# Substitutions in a nanobody against a bacterial DUF2283 domain-containing protein

The nanobody covers a surface of a bacterial DUF2283 domain-containing protein made mostly of strands and adjoining loops, where acidic side chains mingle with hydrophobic and a few basic ones. All structures and outcomes here are computed predictions, not measurements.

Target sequence: MKVVYDAEVDVLRILFSDAAIEESDEDRPGTILDYDVEGNIVGIEILDASKRMPNPRSIEHGMMSRVAYAG

Starting nanobody: QVQLVESGGGLVQAGGSLRLSCAASGRTDSIYRIGWFRQAPGKERDIVAAIFLRGDLAYYADSVKGRFTISRDNAKNTVYLQMNSLKPEDTAVYYCNADLRGANSNDFSYSWGQGTQVTVSS

In silico complex, binder last:
């Protein structure tokens, strides 16, 4: 998974795979979901990102594990 | 490797309409998305609208939603911005931008037009 903020166009990109994009849909205004030909998600793009989050240039990540998908 | 040429700007009274054109040439099959941005004097350049070329998805900034319509003519490799109900606040230089990569490229690449002036008088 790759996270990129592009200041030239103010877009935050979250990339899940290298597959070619077949289709894009808007989930909420400015949130774009990209899909491959099989319907798998390729990436997420947040347009106008600086207006939607306080600091798109700063990314914090971590892994939080809850023991169970006990369900 | 993609060239963009904007046209259609000008002086118009408030409440009027203009249609901007963005003609693309070169390796247009590499274009993922075309967007319109605008920059008023002393302000940052902001997105106005965008159209995704693998489908008909369009995005609009809140300030123009319902007044502006983005569309394309694939035969002419041209994207249009129809601007209705123009307000003095819409006065800016309007730039066309092409996003030249799919989501799976390591290199991010854009092409910008030279801009076209839109002036809305009150």
């Amino acid at each position: 998974m790759k996270v990129v903020y592009d200041a030239e166009v103010d877009v935050l990109r979250i990339l899940f795979s290298d597959a070619a994009i077949e289709e894009s849909d808007e989930d909420r205004p400015g949130t774009i979901l990209d899909y491959d030909v099989e319907g798998n998600i390729v990436g997420i793009e947040i347009l106008d990102a600086s207006k939607r989050m306080p600091n798109p240039r700063s990314i914090e990540h971590g892994m939080m594990s809850r023991v169970a998908y006990a369900g | 490797q993609v060239q963009l040429v904007e046209s259609g700007g000008g002086l118009v009274q408030a409440g009027g309409s203009l249609r901007l054109s963005c003609a693309a040439s070169g390796r247009t099959d590499s274009i993922y998305r075309i967007g319109w941005f605008r920059q008023a004097p002393g302000k940052e350049r902001d997105i106005v609208a965008a159209i995704f070329l693998r489908g008909d998805l369009a995005y609009y900034a809140d300030s123009v939603k319902g007044r502006f319509t983005i569309s394309r003519d694939n035969a002419k490799n041209t994207v249009y911005l129809q601007m209705n109900s123009l307000k003095p606040e819409d006065t800016a230089v309007y730039y066309c931008n092409a996003d030249l990569r799919g989501a799976n490229s390591n290199d991010f690449s854009y092409s910008w037009g030279q801009g076209t002036q839109v002036t809305v008088s009150s």

Numbering is sequential along each chain, and residues are the binder's unless assigned to the target. Each design modifies the running best, initially the starting nanobody.

## R33W + Y110R

Arg33 in CDR1 forms a salt bridge with target Glu45, while Tyr110 in CDR3 contacts target Asp6, Glu8, Val9 and Arg13. Against the running best, R33W + Y110R likely ties on binding and is not kept. Trp33 rests on target Val9 and Arg110 pairs with target Asp6 and Glu8, perhaps offsetting the lost interactions.

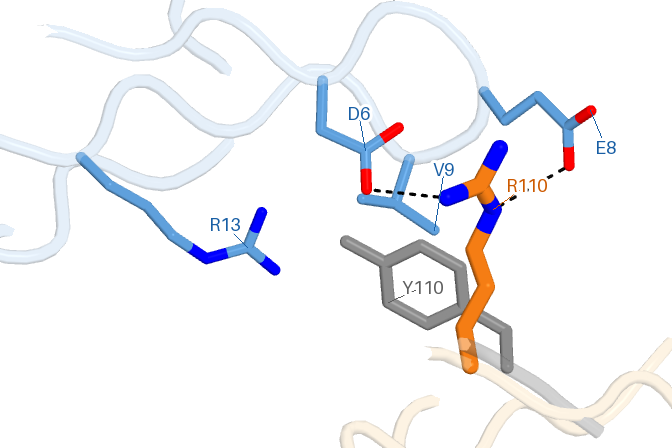
Y110R (old side chain gray, new orange) with target Asp6, Glu8, Val9 and Arg13 (blue). Here and below, any dashes link polar atoms that lie close in one sampled model; the text follows the consensus of the predictions, so the two can differ.

## Y32T

Tyr32 in CDR1 lies against target Ile21 and hydrogen-bonds to target Asp34 and Glu45. Predicted binding decreases with Y32T, which is discarded. Threonine only grazes target Ile21 and is probably too short to replace the ring.

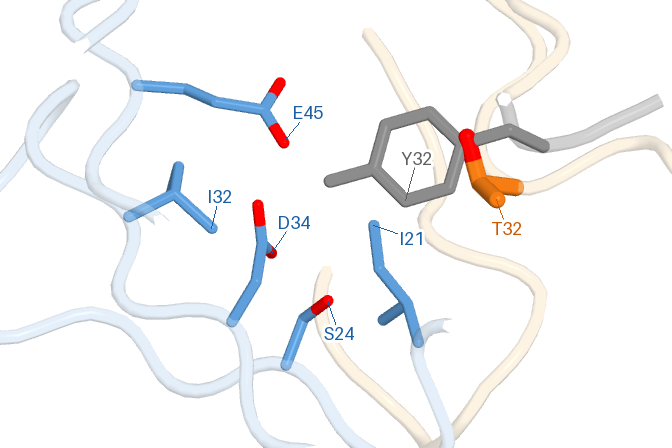
Y32T with target Ile21, Asp34 and Glu45.

## G55N + S105T

Neither Gly55 in CDR2 nor Ser105 in CDR3 makes steady target contact. G55N + S105T is expected to strengthen the complex and becomes the running best. Asn55 meets target Glu23 and hydrogen-bonds to the backbone of target Ser24, while Thr105 brushes target Leu15, Ser17 and Asp18. The backbone bond plausibly helps, although neither substitution is tested alone.

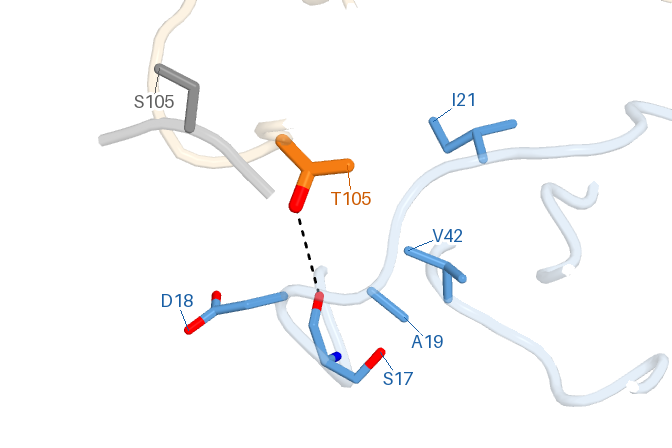
S105T with target Ser17, Asp18 and Ala19.

## F52G + N97Q

Phe52 in CDR2 covers target Ser24 and Ile32, and Asn97 in CDR3 skims target Val9. F52G + N97Q makes a far looser predicted partner and is dropped. Gly52 has no steady contact, while Gln97 remains marginal. The pose shifts and Tyr32 loses several contacts, suggesting that the phenyl ring helps seat the binder.

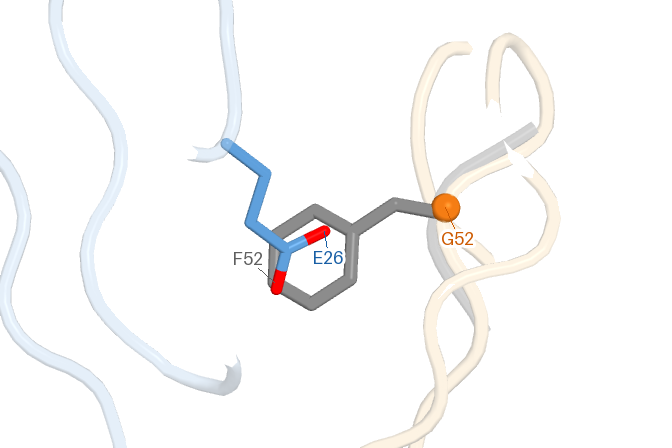
F52G with target Glu26, the old binder laid onto the new pose.

## Y32H + Y110N

Tyr32 now hydrogen-bonds to target Ser24, Asp34 and Glu45, and Tyr110 to target Asp6 and Arg13. Y32H + Y110N is predicted to enhance affinity and is carried forward. His32 retains target Ile21 and Glu45, and Asn110 retains target Asp6 and Glu8. Although hydrogen bonds are lost, Phe52 gains target Leu47 and Leu57 regains target Ile32, so the smaller residues may let CDR2 settle onto hydrophobic surface.

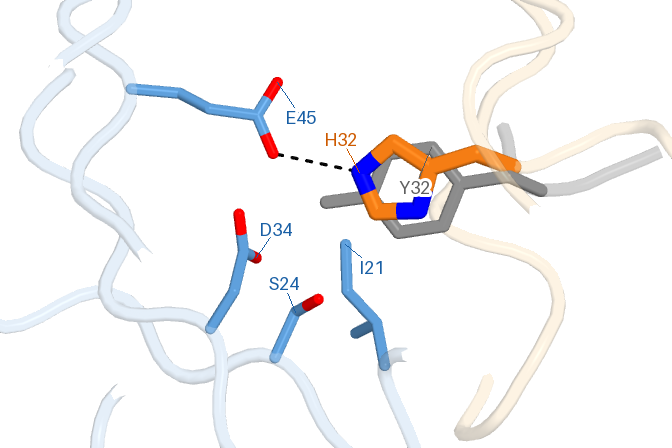
Y32H with target Ile21, Ser24, Asp34 and Glu45.

## D99T

Asp99 in CDR3 forms a salt bridge with target Arg13 but sits near the like charge of target Glu45. Computed affinity is higher with D99T, which joins the running best. Thr99 makes only glancing contacts and Arg33 loses its salt bridge, but Arg101 gains hydrogen bonds to the target backbone at Ser17 and Ala19. Removing the charge may relieve repulsion and let CDR3 fit more closely.

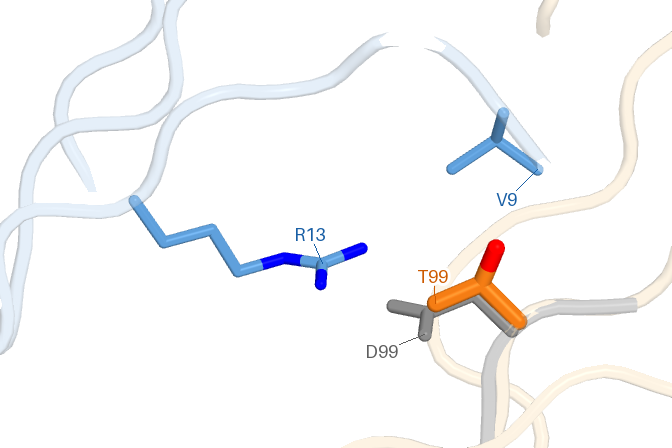
D99T with target Val9 and Arg13.

## R101N + N110Y

Arg101 holds that backbone and leans on target Ile21, while Asn110 hydrogen-bonds to target Asp6. R101N + N110Y likely loses heavily on binding and is rejected. Tyr110 keeps the bond to target Asp6, but Asn101 scarcely reaches target Ile21. Losing the backbone bonds probably hurts, and the restored tyrosine may add to the cost.

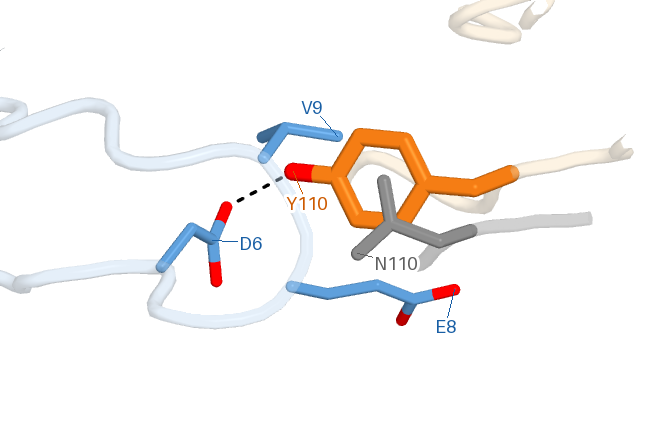
N110Y with target Asp6, Glu8 and Val9.

## Y59L + R101N

Tyr59 in CDR2 contacts target Gly30, Leu47 and Arg52, and Arg101 grips the target loop at Ser17 and Ala19. Modelled binding decreases with Y59L + R101N, so the running best stands. Leu59 moves to target Glu26 and Ile32, and neighboring Phe52 and Leu57 lose some packing. Asn101 again lacks the backbone bonds, so either substitution could be responsible.

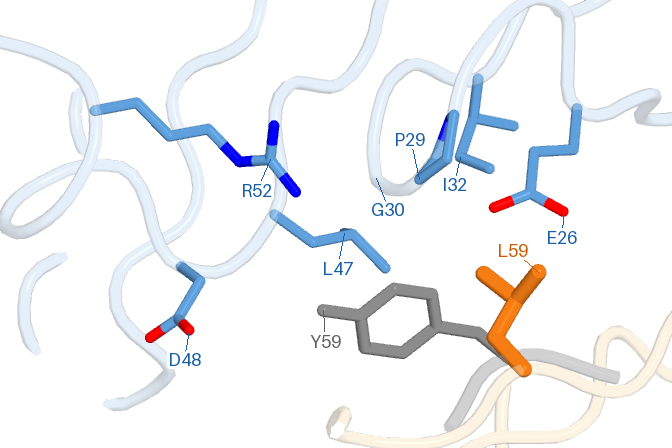
Y59L with target Glu26, Gly30, Ile32, Leu47 and Arg52.

## R33N + F52Y

Arg33 now only skims target Val9, Val11 and Leu47, while Phe52 covers target Ser24, Ile32 and Leu47. R33N + F52Y is expected to leave the complex about as stable and is not adopted. Asn33 grazes target Glu45, and Tyr52 still covers target Ser24 and Ile32, suggesting that either aromatic ring serves.

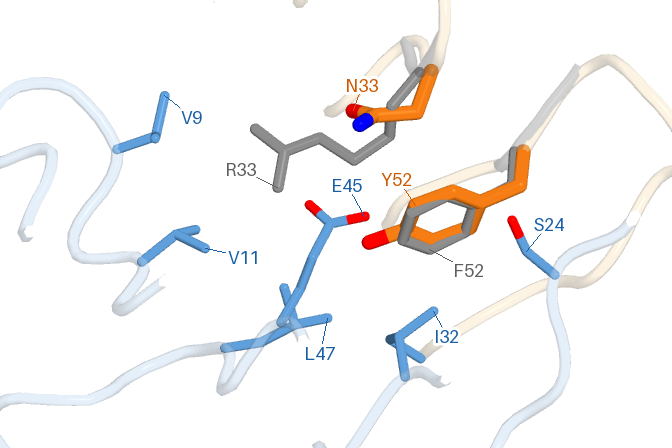
R33N + F52Y with target Ser24, Ile32, Glu45 and Leu47.

## R33L + N55R

Arg33 makes only light contacts, whereas Asn55 bonds to the backbone of target Ser24. With R33L + N55R, the target is predicted to find the binder a much looser partner, and the pair is discarded. Leu33 hardly engages, and Arg55 trades the backbone bond for a salt bridge with target Glu23. Phe52 and Leu57 both leave target Ser24, so the long arginine may disturb the fit along this strand.

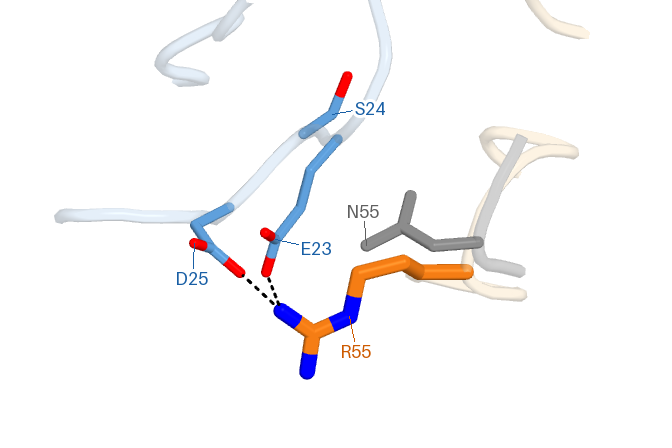
N55R with target Glu23, Ser24 and Asp25.

## R101L + A103Y

Arg101 engages target Ser17, Ala19 and Ile21, while nearby Ala103 has no steady contact. R101L + A103Y is modelled as affinity-reducing and is set aside. Tyr103 finds no partner, and Leu101 only brushes target Ile21. A leucine side chain cannot donate hydrogen bonds to backbone carbonyls, which may explain the loss.

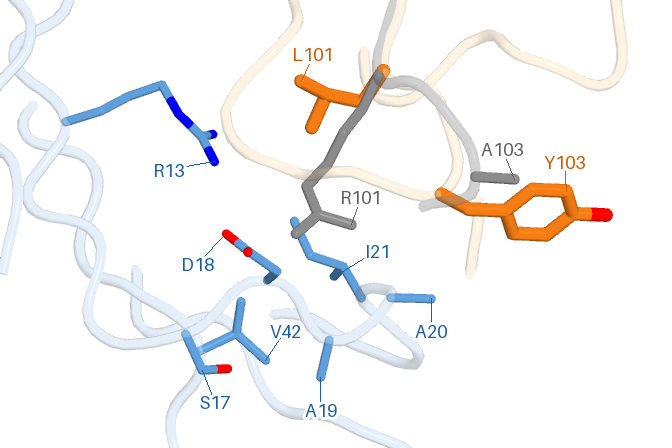
R101L + A103Y with target Ser17, Ala19 and Ile21.

## Y59A

Tyr59 lies on target Gly30 and Leu47 and hydrogen-bonds to target Arg52. Predicted affinity is similar with Y59A, and the running best stays. Ala59 makes only faint contact with target Glu26 and Leu47, so the tyrosine's interactions apparently add little overall.

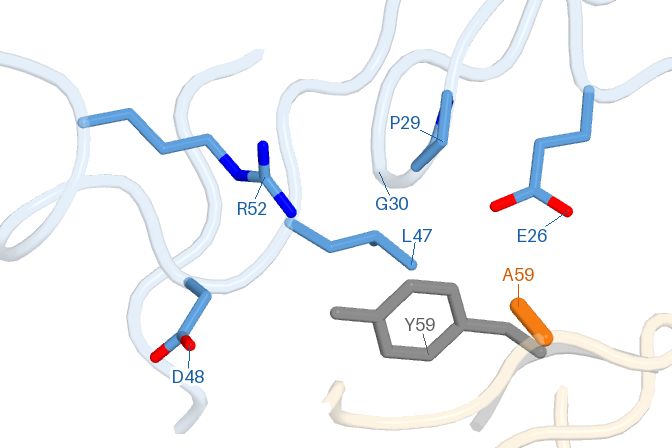
Y59A with target Glu26, Gly30, Leu47 and Arg52.

## N104S

Asn104 in CDR3 just reaches target Asp18. N104S likely ties on binding and is not kept. Serine makes the same slight contact, as suits a peripheral position.

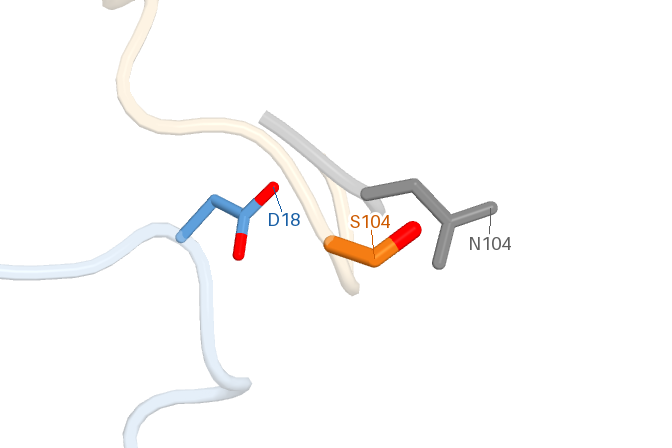
N104S with target Asp18.

## R54S

Arg54 in CDR2 lies against target Glu22 in a salt bridge. Computed binding shows little change with R54S, which is not adopted. Ser54 only skims target residues Ile21 to Ser24. The lost bridge may be worth little because water competes for both charges.

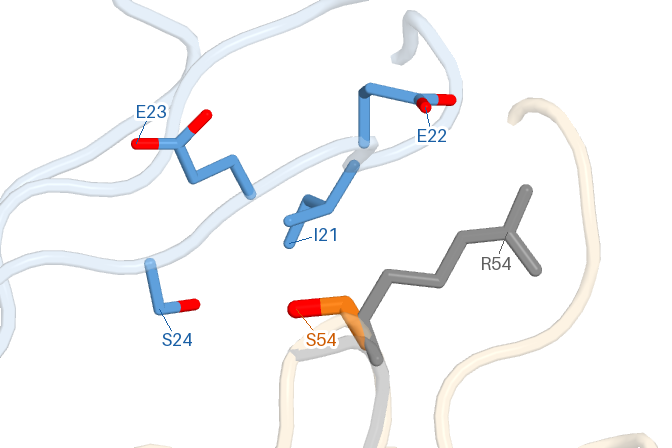
R54S with target Ile21, Glu22, Glu23 and Ser24.

## H32N + T99Q

His32 rests on target Ile21 and bonds to target Glu45, while Thr99 grazes target Val9 and Arg13. H32N + T99Q is expected to weaken the complex greatly and is dropped. Asn32 has no steady contact, and Gln99 scarcely meets target Glu45. As with Y32T, losing the ring is a plausible cause, though glutamine may contribute.

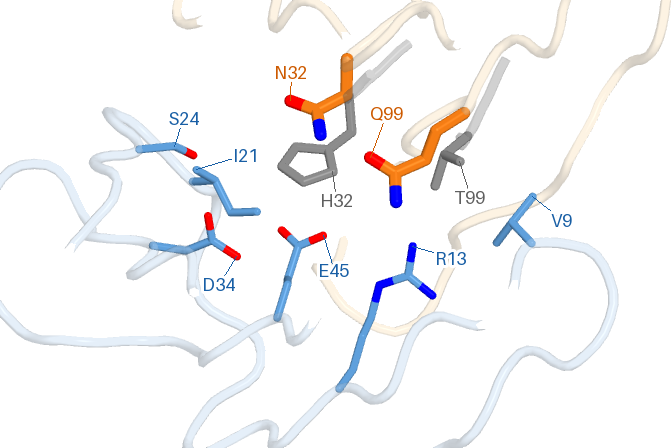
H32N + T99Q with target Val9, Arg13, Ile21 and Glu45.

## D107G

Asp107 in CDR3 forms a salt bridge with target Lys2. D107G is predicted to give an about equally tight partner and is not retained. Gly107 loses the contact while Arg33 regains its bridge to target Glu45, so the original pairing seems either minor or compensated.

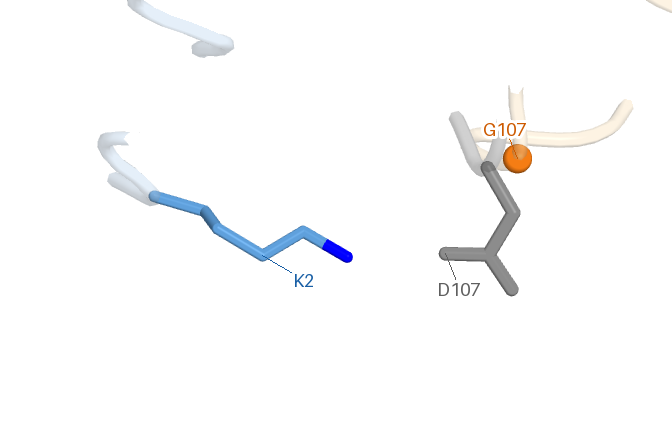
D107G with target Lys2.

## L57S + Y59F

Leu57 in CDR2 spans target Ser24, Asp25, Glu26 and Ile32, and Tyr59 bonds to target Arg52. L57S + Y59F is modelled as strongly affinity-reducing and is rejected. Ser57 offers only a hydrogen bond to target Glu26, while Phe59 lies on target Pro29, Gly30, Leu47 and Asp48. Since position 59 tolerates alanine, lost leucine packing is the likelier cause.

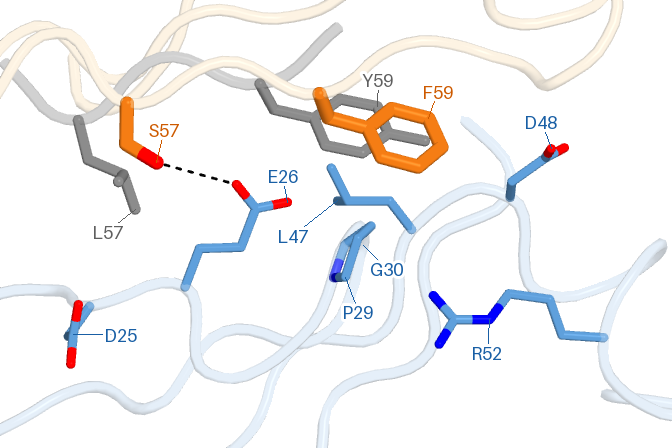
L57S + Y59F with target Asp25, Glu26, Gly30 and Leu47.

## F108Y

Phe108 in CDR3 sits against target Arg13 and Leu15. Computed affinity is similar with F108Y, which is not carried forward. Tyr108 covers the same residues, and its hydroxyl apparently adds little.

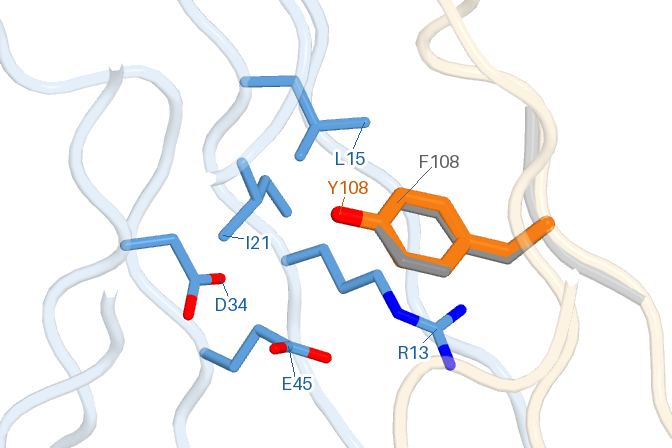
F108Y with target Arg13 and Leu15.

## Y32H + G55N + D99T + S105T + Y110N

The overall best is the design reached with D99T. It is predicted to bind far better than the starting nanobody, through a confidently modelled interface.

Final nanobody: QVQLVESGGGLVQAGGSLRLSCAASGRTDSIHRIGWFRQAPGKERDIVAAIFLRNDLAYYADSVKGRFTISRDNAKNTVYLQMNSLKPEDTAVYYCNATLRGANTNDFSNSWGQGTQVTVSS

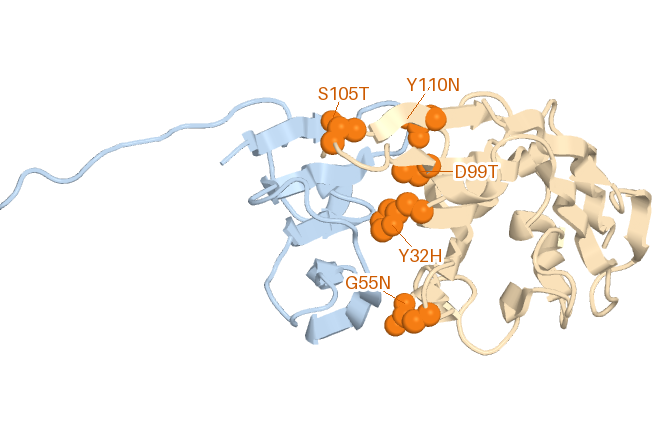
The final complex, with the target pale blue, the binder pale orange and the substituted side chains as orange spheres.

The predictions favor an aromatic residue at binder position 52 and leucine at 57 over target Ser24 and Ile32, with a hydrogen-bonding ring at 32 beside target Ile21 and Glu45. They also favor side chains that bond to the target's backbone, namely Asn55 and Arg101, along with neutral threonine in place of aspartate at 99 and a compact polar residue at 110. Most of these preferences are inferred from paired substitutions, with only Y32T and D99T giving isolated support. Framework residues Phe37, Asp46, Ile47 and Trp112 also contact the target but remain untested.

Binder positions 54, 59, 104, 107 and 108 each tolerate a single substitution, and salt bridges are a poor guide to predicted affinity despite the acidic surface. The predictions argue against removing the rings at 32 and 52, shortening Leu57 or Arg101, or exchanging the backbone bond at 55 for a charge pair.